Scientist: A lone tryptophan marks the site on our target, a bacterial four helix bundle protein.

The target reads: MKDFRDLKVWQKAVEFFETVVLDLEQFPKTEVVRIISGQVLRSASSISANIAEGYGRHKGAEYIHYLHIARGSTNESIDRYEKLKRLGYIDKKTFIDREGSLEEIRAMLTRMINRISE

The starting minibinder reads: DDQDARLLRIILTYERYMGRELVERRRARGESDATADDVDRAIDALRALVRAGESADTILALLGAVRFQVAGQSPEAVARQMRWNTGILEWHRR

This is the structural model for those sequences.
């Protein structure tokens, strides 16, 4: 691996971020949607951004620190999508798909943290 | 190219939401006269340049200027965001 863009977890995080943008484009242009959209865009973008930041460090403790931040942002994104479902902006099928993607990212981050901690 | 244009539109959508939020927070604290409409106008201008075929490098440079001048972000925060935006474009070019 020569670059953070070669990391599968980073690629999946970017794909998720792109999916979020497409989801939000389909919602009504209300103040409530605007606020929620900003929140979920921030958490979604933070996943890949913190993976990239940690990778550039190459030091165990610093790398792990950024991977923990990325995992926290993954959990926050799940919370935001739960709220979108509960408010009726996405259906249950869409939520299950998005949650599944985030759970995969979270599992990958957890494995990376454990491997580096050894 | 068409892939760059698609990715830039995604980035500009994200930047609109972030810029509006930053401006609204600064207005609430009395730190700026800029409005969410100022952000929208700046982003719409950049979207028009994307449609006209402007290069990704130019769009990202102008977007940095929007974050600095309109949304009032520090030079360090602008640079960090532009690195992230560039990373997305470079990945899709592989």

Colleague: Every binding verdict here, like every structure, is computed rather than measured.

Scientist: Binder Glu24, in helix 1, forms a salt bridge with target Arg34, and binder Arg83, in helix 4, grazes target Glu53. Is predicted binding diminished in the E24Q/R83N candidate?

Colleague: No, it is about the same, so the starting design remains our reference. The bridge disappears, suggesting it is dispensable, and binder Asn83 only brushes target Arg5.

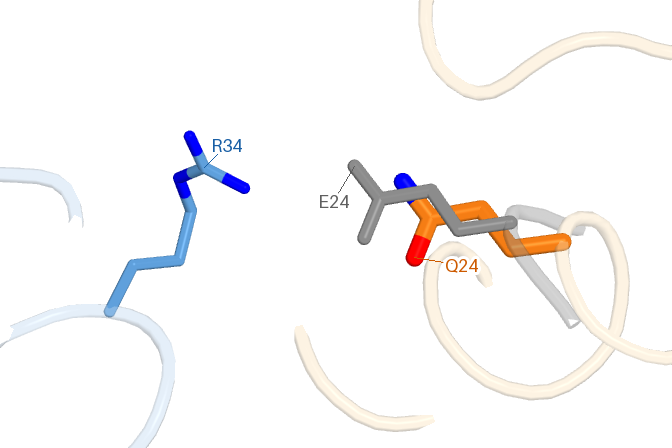
E24Q beside target Arg34, with the old side chain gray, the new one orange and target residues blue. Only one of the repeated predictions is pictured each time, with dashes for its possible hydrogen bonds; the description keeps to bonds found in a majority of the models.

Scientist: Binder Tyr17 lies against target Arg34, Ser37, Gly38 and Leu41, Ile88 against target Val14 and Phe17, and terminal Arg94 pairs with target Asp6. Gain, loss or no change from Y17D/I88L/R94E?

Colleague: A large predicted loss, with no reliable placement of the binder. Stripping an aromatic ring and reversing a charge could both contribute.

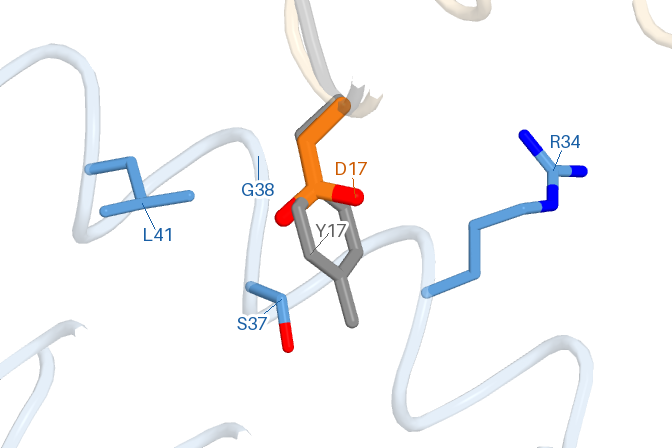
Y17D laid onto the earlier pose, with target Arg34, Ser37, Gly38 and Leu41.

Scientist: Binder Leu7 grazes target Glu18, Ile88 covers target Val14 and Phe17, and Glu90 pairs with target Arg5. Is L7E/I88K/E90D predicted to strengthen or weaken binding?

Colleague: To weaken it greatly, leaving no trustworthy pose. Burying lysine against a nonpolar patch is a plausible cause, though not isolated.

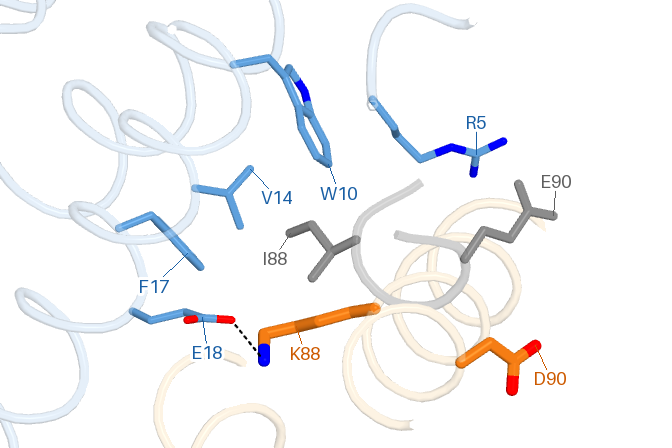
I88K/E90D with target Arg5, Val14 and Phe17.

Scientist: Binder Tyr14 touches target Phe17 and Leu41 and hydrogen-bonds to target Ser45. Binder Glu24 pairs with target Arg34, and His92 hydrogen-bonds to target Glu18. Your verdict on Y14F/E24Q/H92F: tighter, looser or the same?

Colleague: Looser, by prediction. All three edits alter polar contacts, but without a dependable pose the cause stays open.

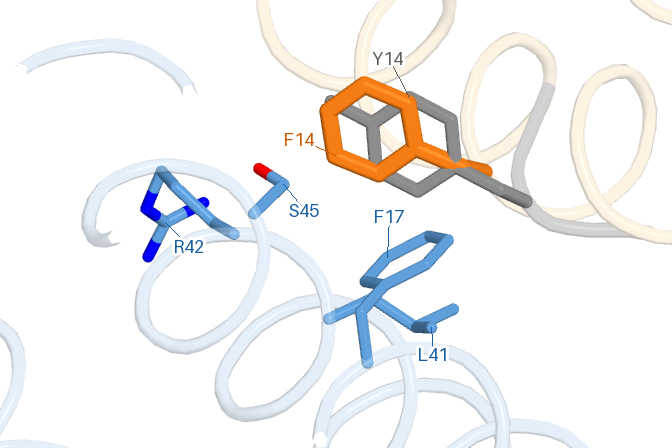
Y14F with target Phe17, Leu41, Arg42 and Ser45.

Scientist: Binder Gly64, in helix 3, has no lasting contact, while Gly87 skims target Arg5 and Trp10. Does G64A/G87D diminish predicted binding?

Colleague: No, it enhances it, and this becomes the reference. Binder Asp87 nestles against target Phe4 and Trp10 and forms a salt bridge with target Arg5. That probably helps, although alanine may also steady its helix.

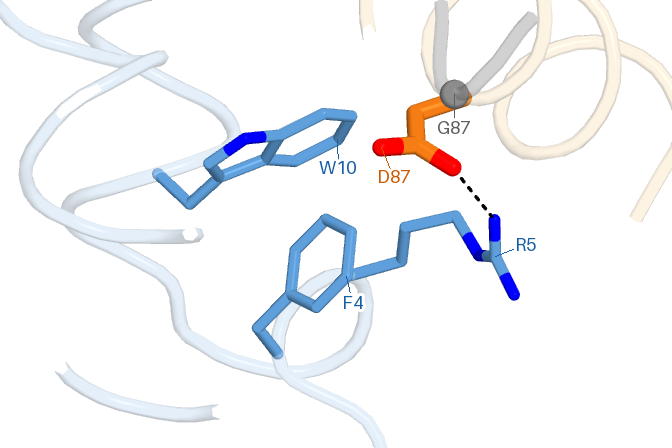
G87D with target Phe4, Arg5 and Trp10.

Scientist: Binder Tyr14 and Trp84 both touch target Phe17, and hydrogen-bond to target Ser45 and Ser48 respectively. Gain, loss or no change from Y14H/W84F?

Colleague: A predicted gain, and both edits carry forward. Binder His14 keeps target Phe17 and Leu41, while Phe84 keeps target Phe17, Ser45 and Ala49. Both hydrogen bonds go, and binder Thr13 gains one to target Glu25. Perhaps smaller rings fit this patch better.

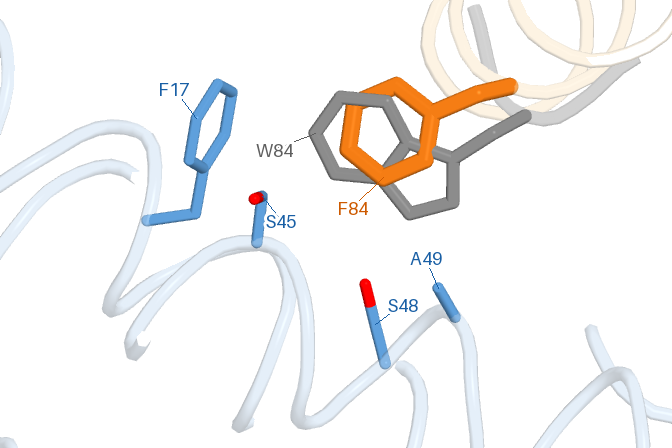
W84F with target Phe17, Ser45, Ser48 and Ala49.

Scientist: Binder Glu54 sits in a loop without stable contacts, and Glu90 now only brushes target Arg5. Is E54V/E90D expected to strengthen or weaken binding?

Colleague: Neither, so the reference stands. Binder Asp90 forms a salt bridge with target Arg5, without evident benefit.

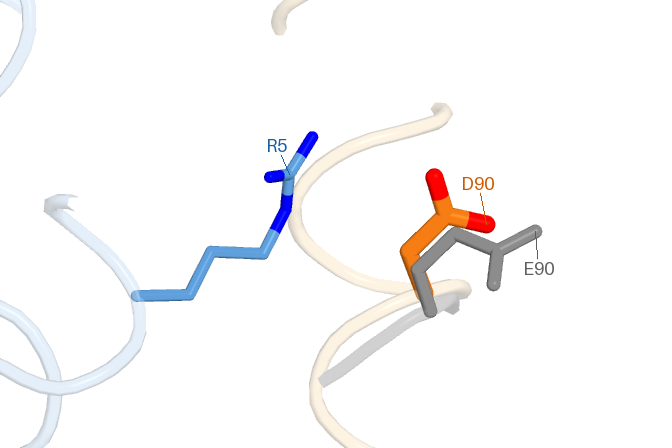
E90D with target Arg5.

Scientist: L22R/E90D changes that same glutamate and binder Leu22, which has no regular target partner. Tighter, looser or the same?

Colleague: About the same in the prediction. The bridge to target Arg5 reappears, while binder Arg22 finds nothing to hold.

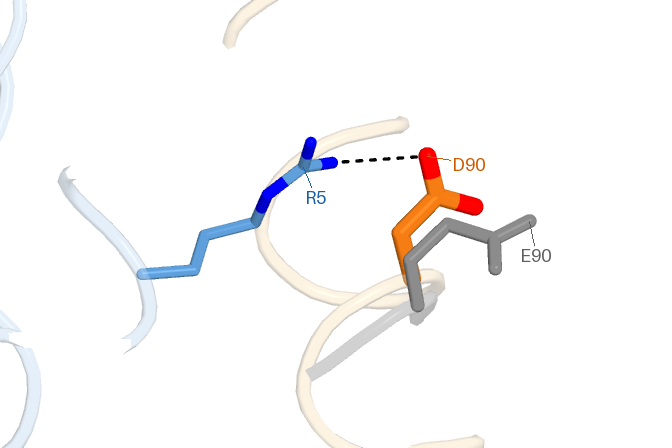
E90D beside target Arg5.

Scientist: Binder Arg67 lacks a steady contact, Glu90 brushes target Arg5, and His92 hydrogen-bonds to target Glu18. Is modelled binding diminished in R67I/E90D/H92R?

Colleague: No, it is enhanced, and all three edits join the reference. Binder Arg92 forms a salt bridge with target Glu18, and Asp90 packs and pairs with target Arg5. Since earlier E90D candidates change little, Arg92's charge is a likely contributor, but Ile67 cannot be excluded.

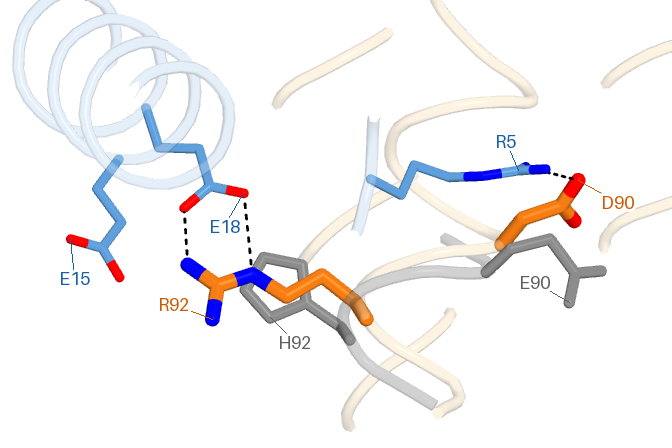
H92R/E90D with target Arg5, Glu15 and Glu18.

Scientist: Binder Ile88 covers target Val14 and Phe17, and Trp91 spans target Arg5, Trp10, Gln11, Val14 and Glu15. Gain, loss or no change from I88L/W91Y?

Colleague: A large predicted loss. Binder Leu88 leaves the nonpolar patch for target Glu18. Binder Tyr91 hydrogen-bonds to target Glu15 but no longer reaches target Arg5. Shape appears to matter even among similar side chains.

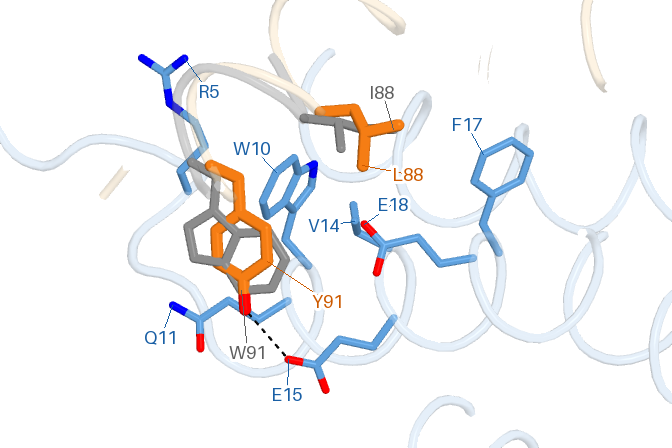
W91Y/I88L with target Arg5, Trp10, Val14, Glu15, Phe17 and Glu18.

Scientist: Neither binder Ala5 nor Asn85 holds the target. Is A5R/N85Y predicted to strengthen or weaken binding?

Colleague: To weaken it. Neither replacement makes a stable contact, and the packing shifts elsewhere offer no clear explanation.

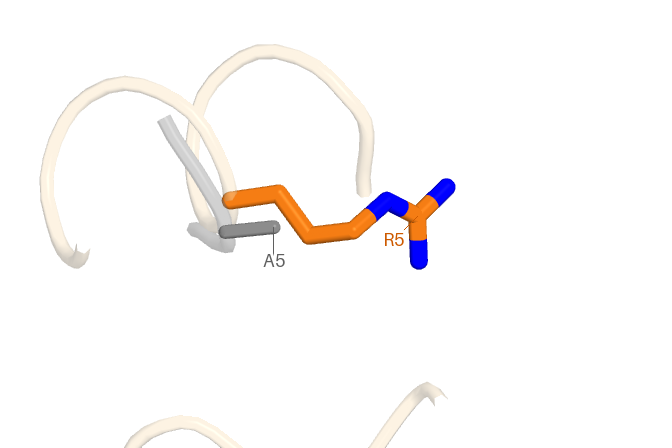
A5R, with no target residue close enough to draw.

Scientist: Binder Glu54 and Gln69, the latter in helix 3, also lack lasting contacts. Your verdict on E54V/Q69E?

Colleague: Much the same predicted binding, probably because both positions stay off the interface.

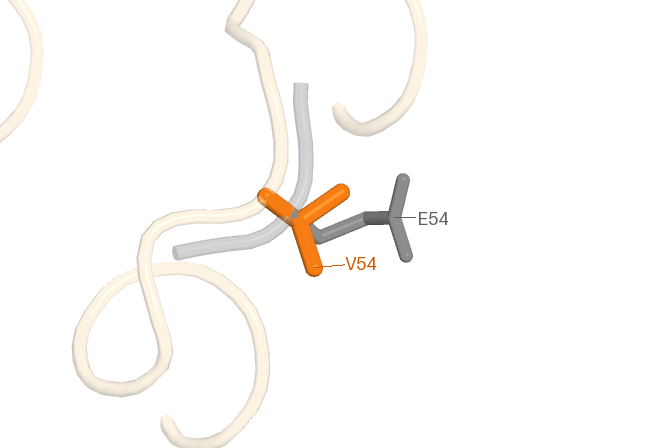
E54V, with no target residue near enough to show.

Scientist: Binder Ile10 rests on target Glu18 and Val21, and Ile88 on target Val14 and Phe17. Does I10F/I88L diminish predicted binding?

Colleague: Yes, severely, and no convincing pose emerges. Phenylalanine may crowd the site, but I88L is also suspect, as every candidate carrying it fares badly.

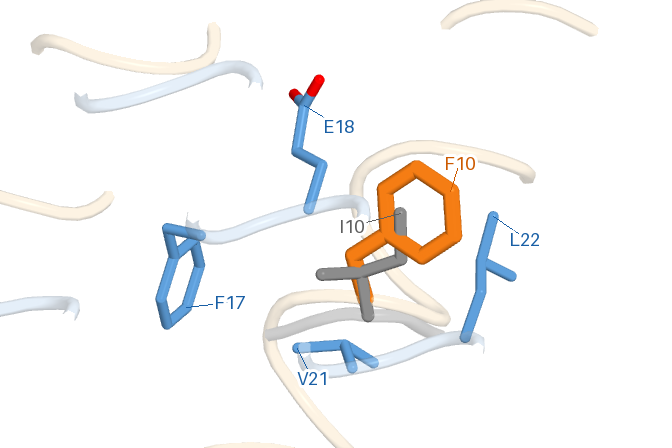
I10F with target Phe17, Glu18, Val21 and Leu22.

Scientist: Binder Ala36, in helix 2, and Ala65 and Gln69, in helix 3, have no steady target partners. Gain, loss or no change from A36P/A65E/Q69E?

Colleague: Essentially no predicted change, so the reference stays. The replacements do not engage the target either, which may explain the tolerance.

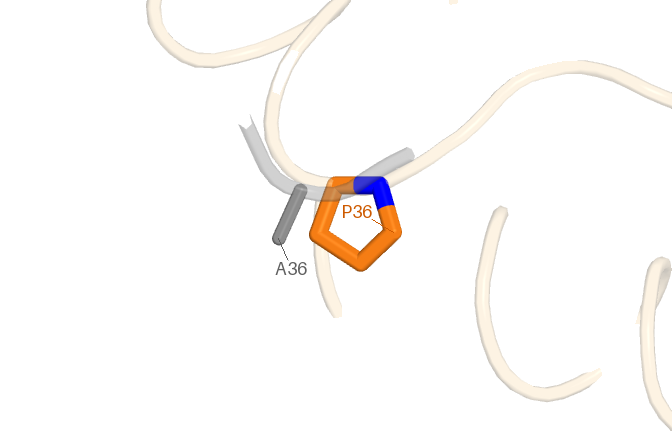
A36P, with no target residue in drawing range.

Scientist: Binder His14 touches target Phe17 and Leu41, while Arg20 leans on the like-charged target Arg34. Is H14E/R20Q expected to strengthen or weaken binding?

Colleague: To weaken it sharply, leaving the pose uncertain. A carboxylate against those nonpolar residues probably costs more than any relief from repulsion.

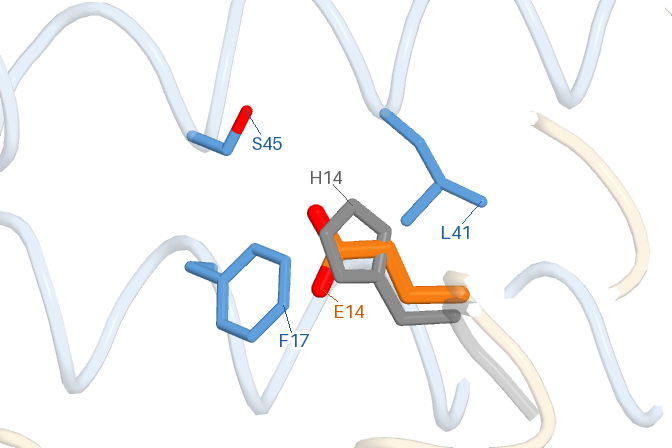
H14E with target Phe17, Leu41 and Ser45.

Scientist: Binder Asp90 pairs with target Arg5, and Arg94 with target Asp3 and Asp6. Is D90S/R94F tighter, looser or the same?

Colleague: Far looser, as modelled. Binder Ser90 manages a hydrogen bond to target Arg5, and Phe94 finds no stable partner. The lost salt bridges are the likely cost.

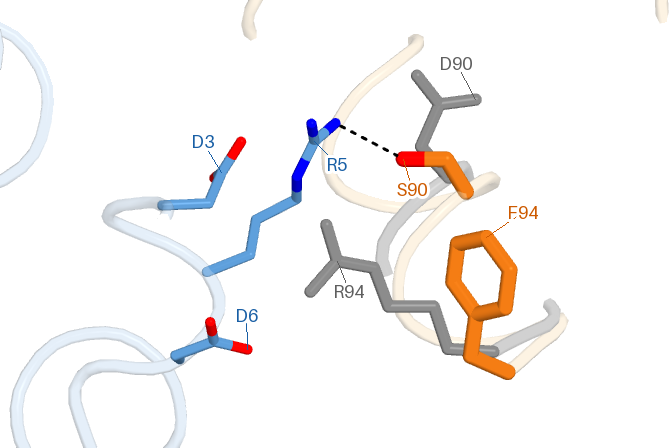
R94F/D90S with target Asp3, Arg5 and Asp6.

Scientist: Binder Arg6 grazes target Leu22, and Phe84 sits on target Phe17, Ser45 and Ala49. Is predicted binding diminished in R6A/F84D?

Colleague: Yes, greatly. Binder Ala6 has no lasting contact, and Asp84 scarcely reaches target Ala49. With tryptophan and phenylalanine both accommodated, this spot seems to need a nonpolar ring.

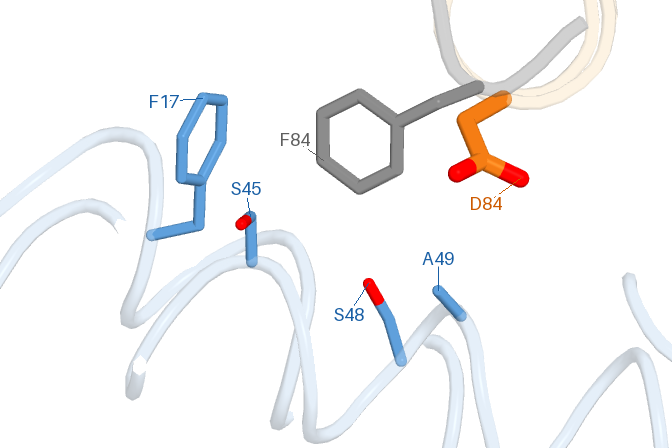
F84D with target Phe17, Ser45, Ser48 and Ala49.

Scientist: Binder Tyr17 covers target Arg34, Ser37 and Leu41, and Arg94 bridges target Asp3 and Asp6. Gain, loss or no change from Y17D/R94Y?

Colleague: A large predicted loss, with no reliable pose. Ring packing and charge pairing presumably both suffer, though their shares are unknown.

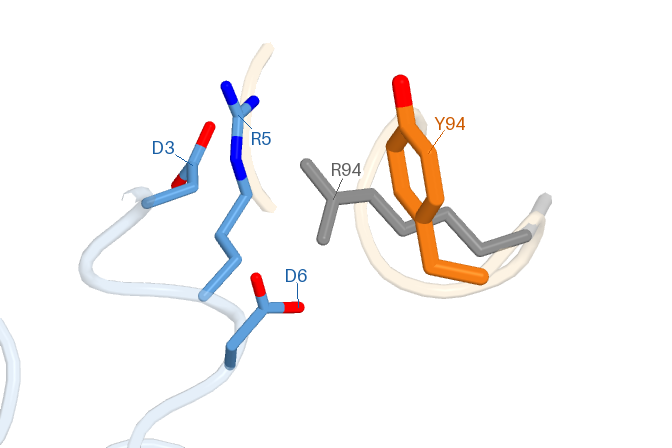
R94Y laid onto the earlier pose, with target Asp3, Arg5 and Asp6.

Scientist: Binder Arg20 meets target Arg34, and Trp91 spreads over the patch around target Trp10 and Val14. Is R20E/W91V predicted to strengthen or weaken binding?

Colleague: To weaken it greatly, and the binder's placement becomes doubtful. Glutamate might attract target Arg34, but valine is probably too small to replace tryptophan's broad ring.

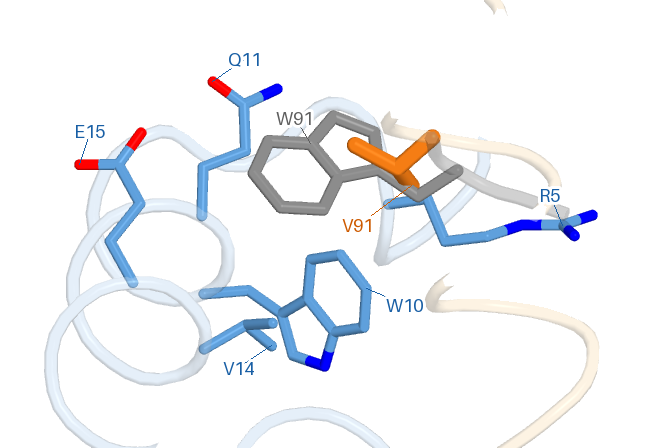
W91V with target Arg5, Trp10, Gln11, Val14 and Glu15.

Scientist: Which design comes out best overall?

Colleague: The one carrying Y14H/G64A/R67I/W84F/G87D/E90D/H92R, predicted to bind far better than the start, with a confidently modelled interface.

It reads: DDQDARLLRIILTHERYMGRELVERRRARGESDATADDVDRAIDALRALVRAGESADTILALLAAVIFQVAGQSPEAVARQMRFNTDILDWRRR

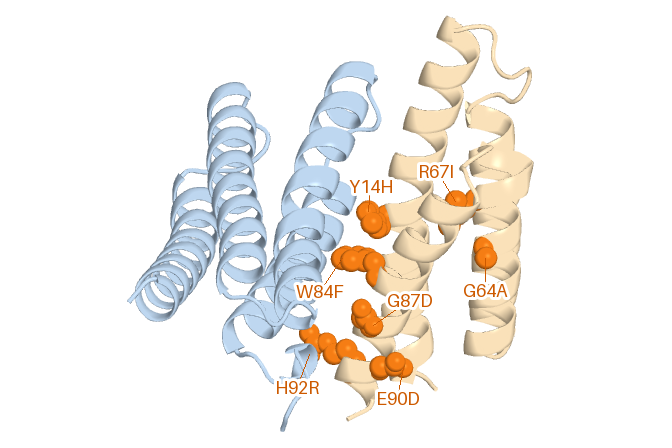
The final complex, target pale blue and binder pale orange, with side chains that differ from the start as orange spheres.

Scientist: So what does this target want from a binder?

Colleague: The predictions favor close packing from binder helices 1 and 4. That means His14 and Phe84 around target Phe17, Ile88 on target Val14 and Phe17, Trp91 beside target Trp10, Tyr17 on target Leu41, and Ile10 on target Val21.

Around that core they favor complementary charges: binder Asp87 and Asp90 for target Arg5, Arg92 for target Glu18, and Arg94 for target Asp3 and Asp6. Because the edits come in groups, each preference is an inference. The predictions argue against putting charges into the core, shrinking binder Trp91, swapping Ile88 even for leucine, or giving up the salt bridges at the binder's tail.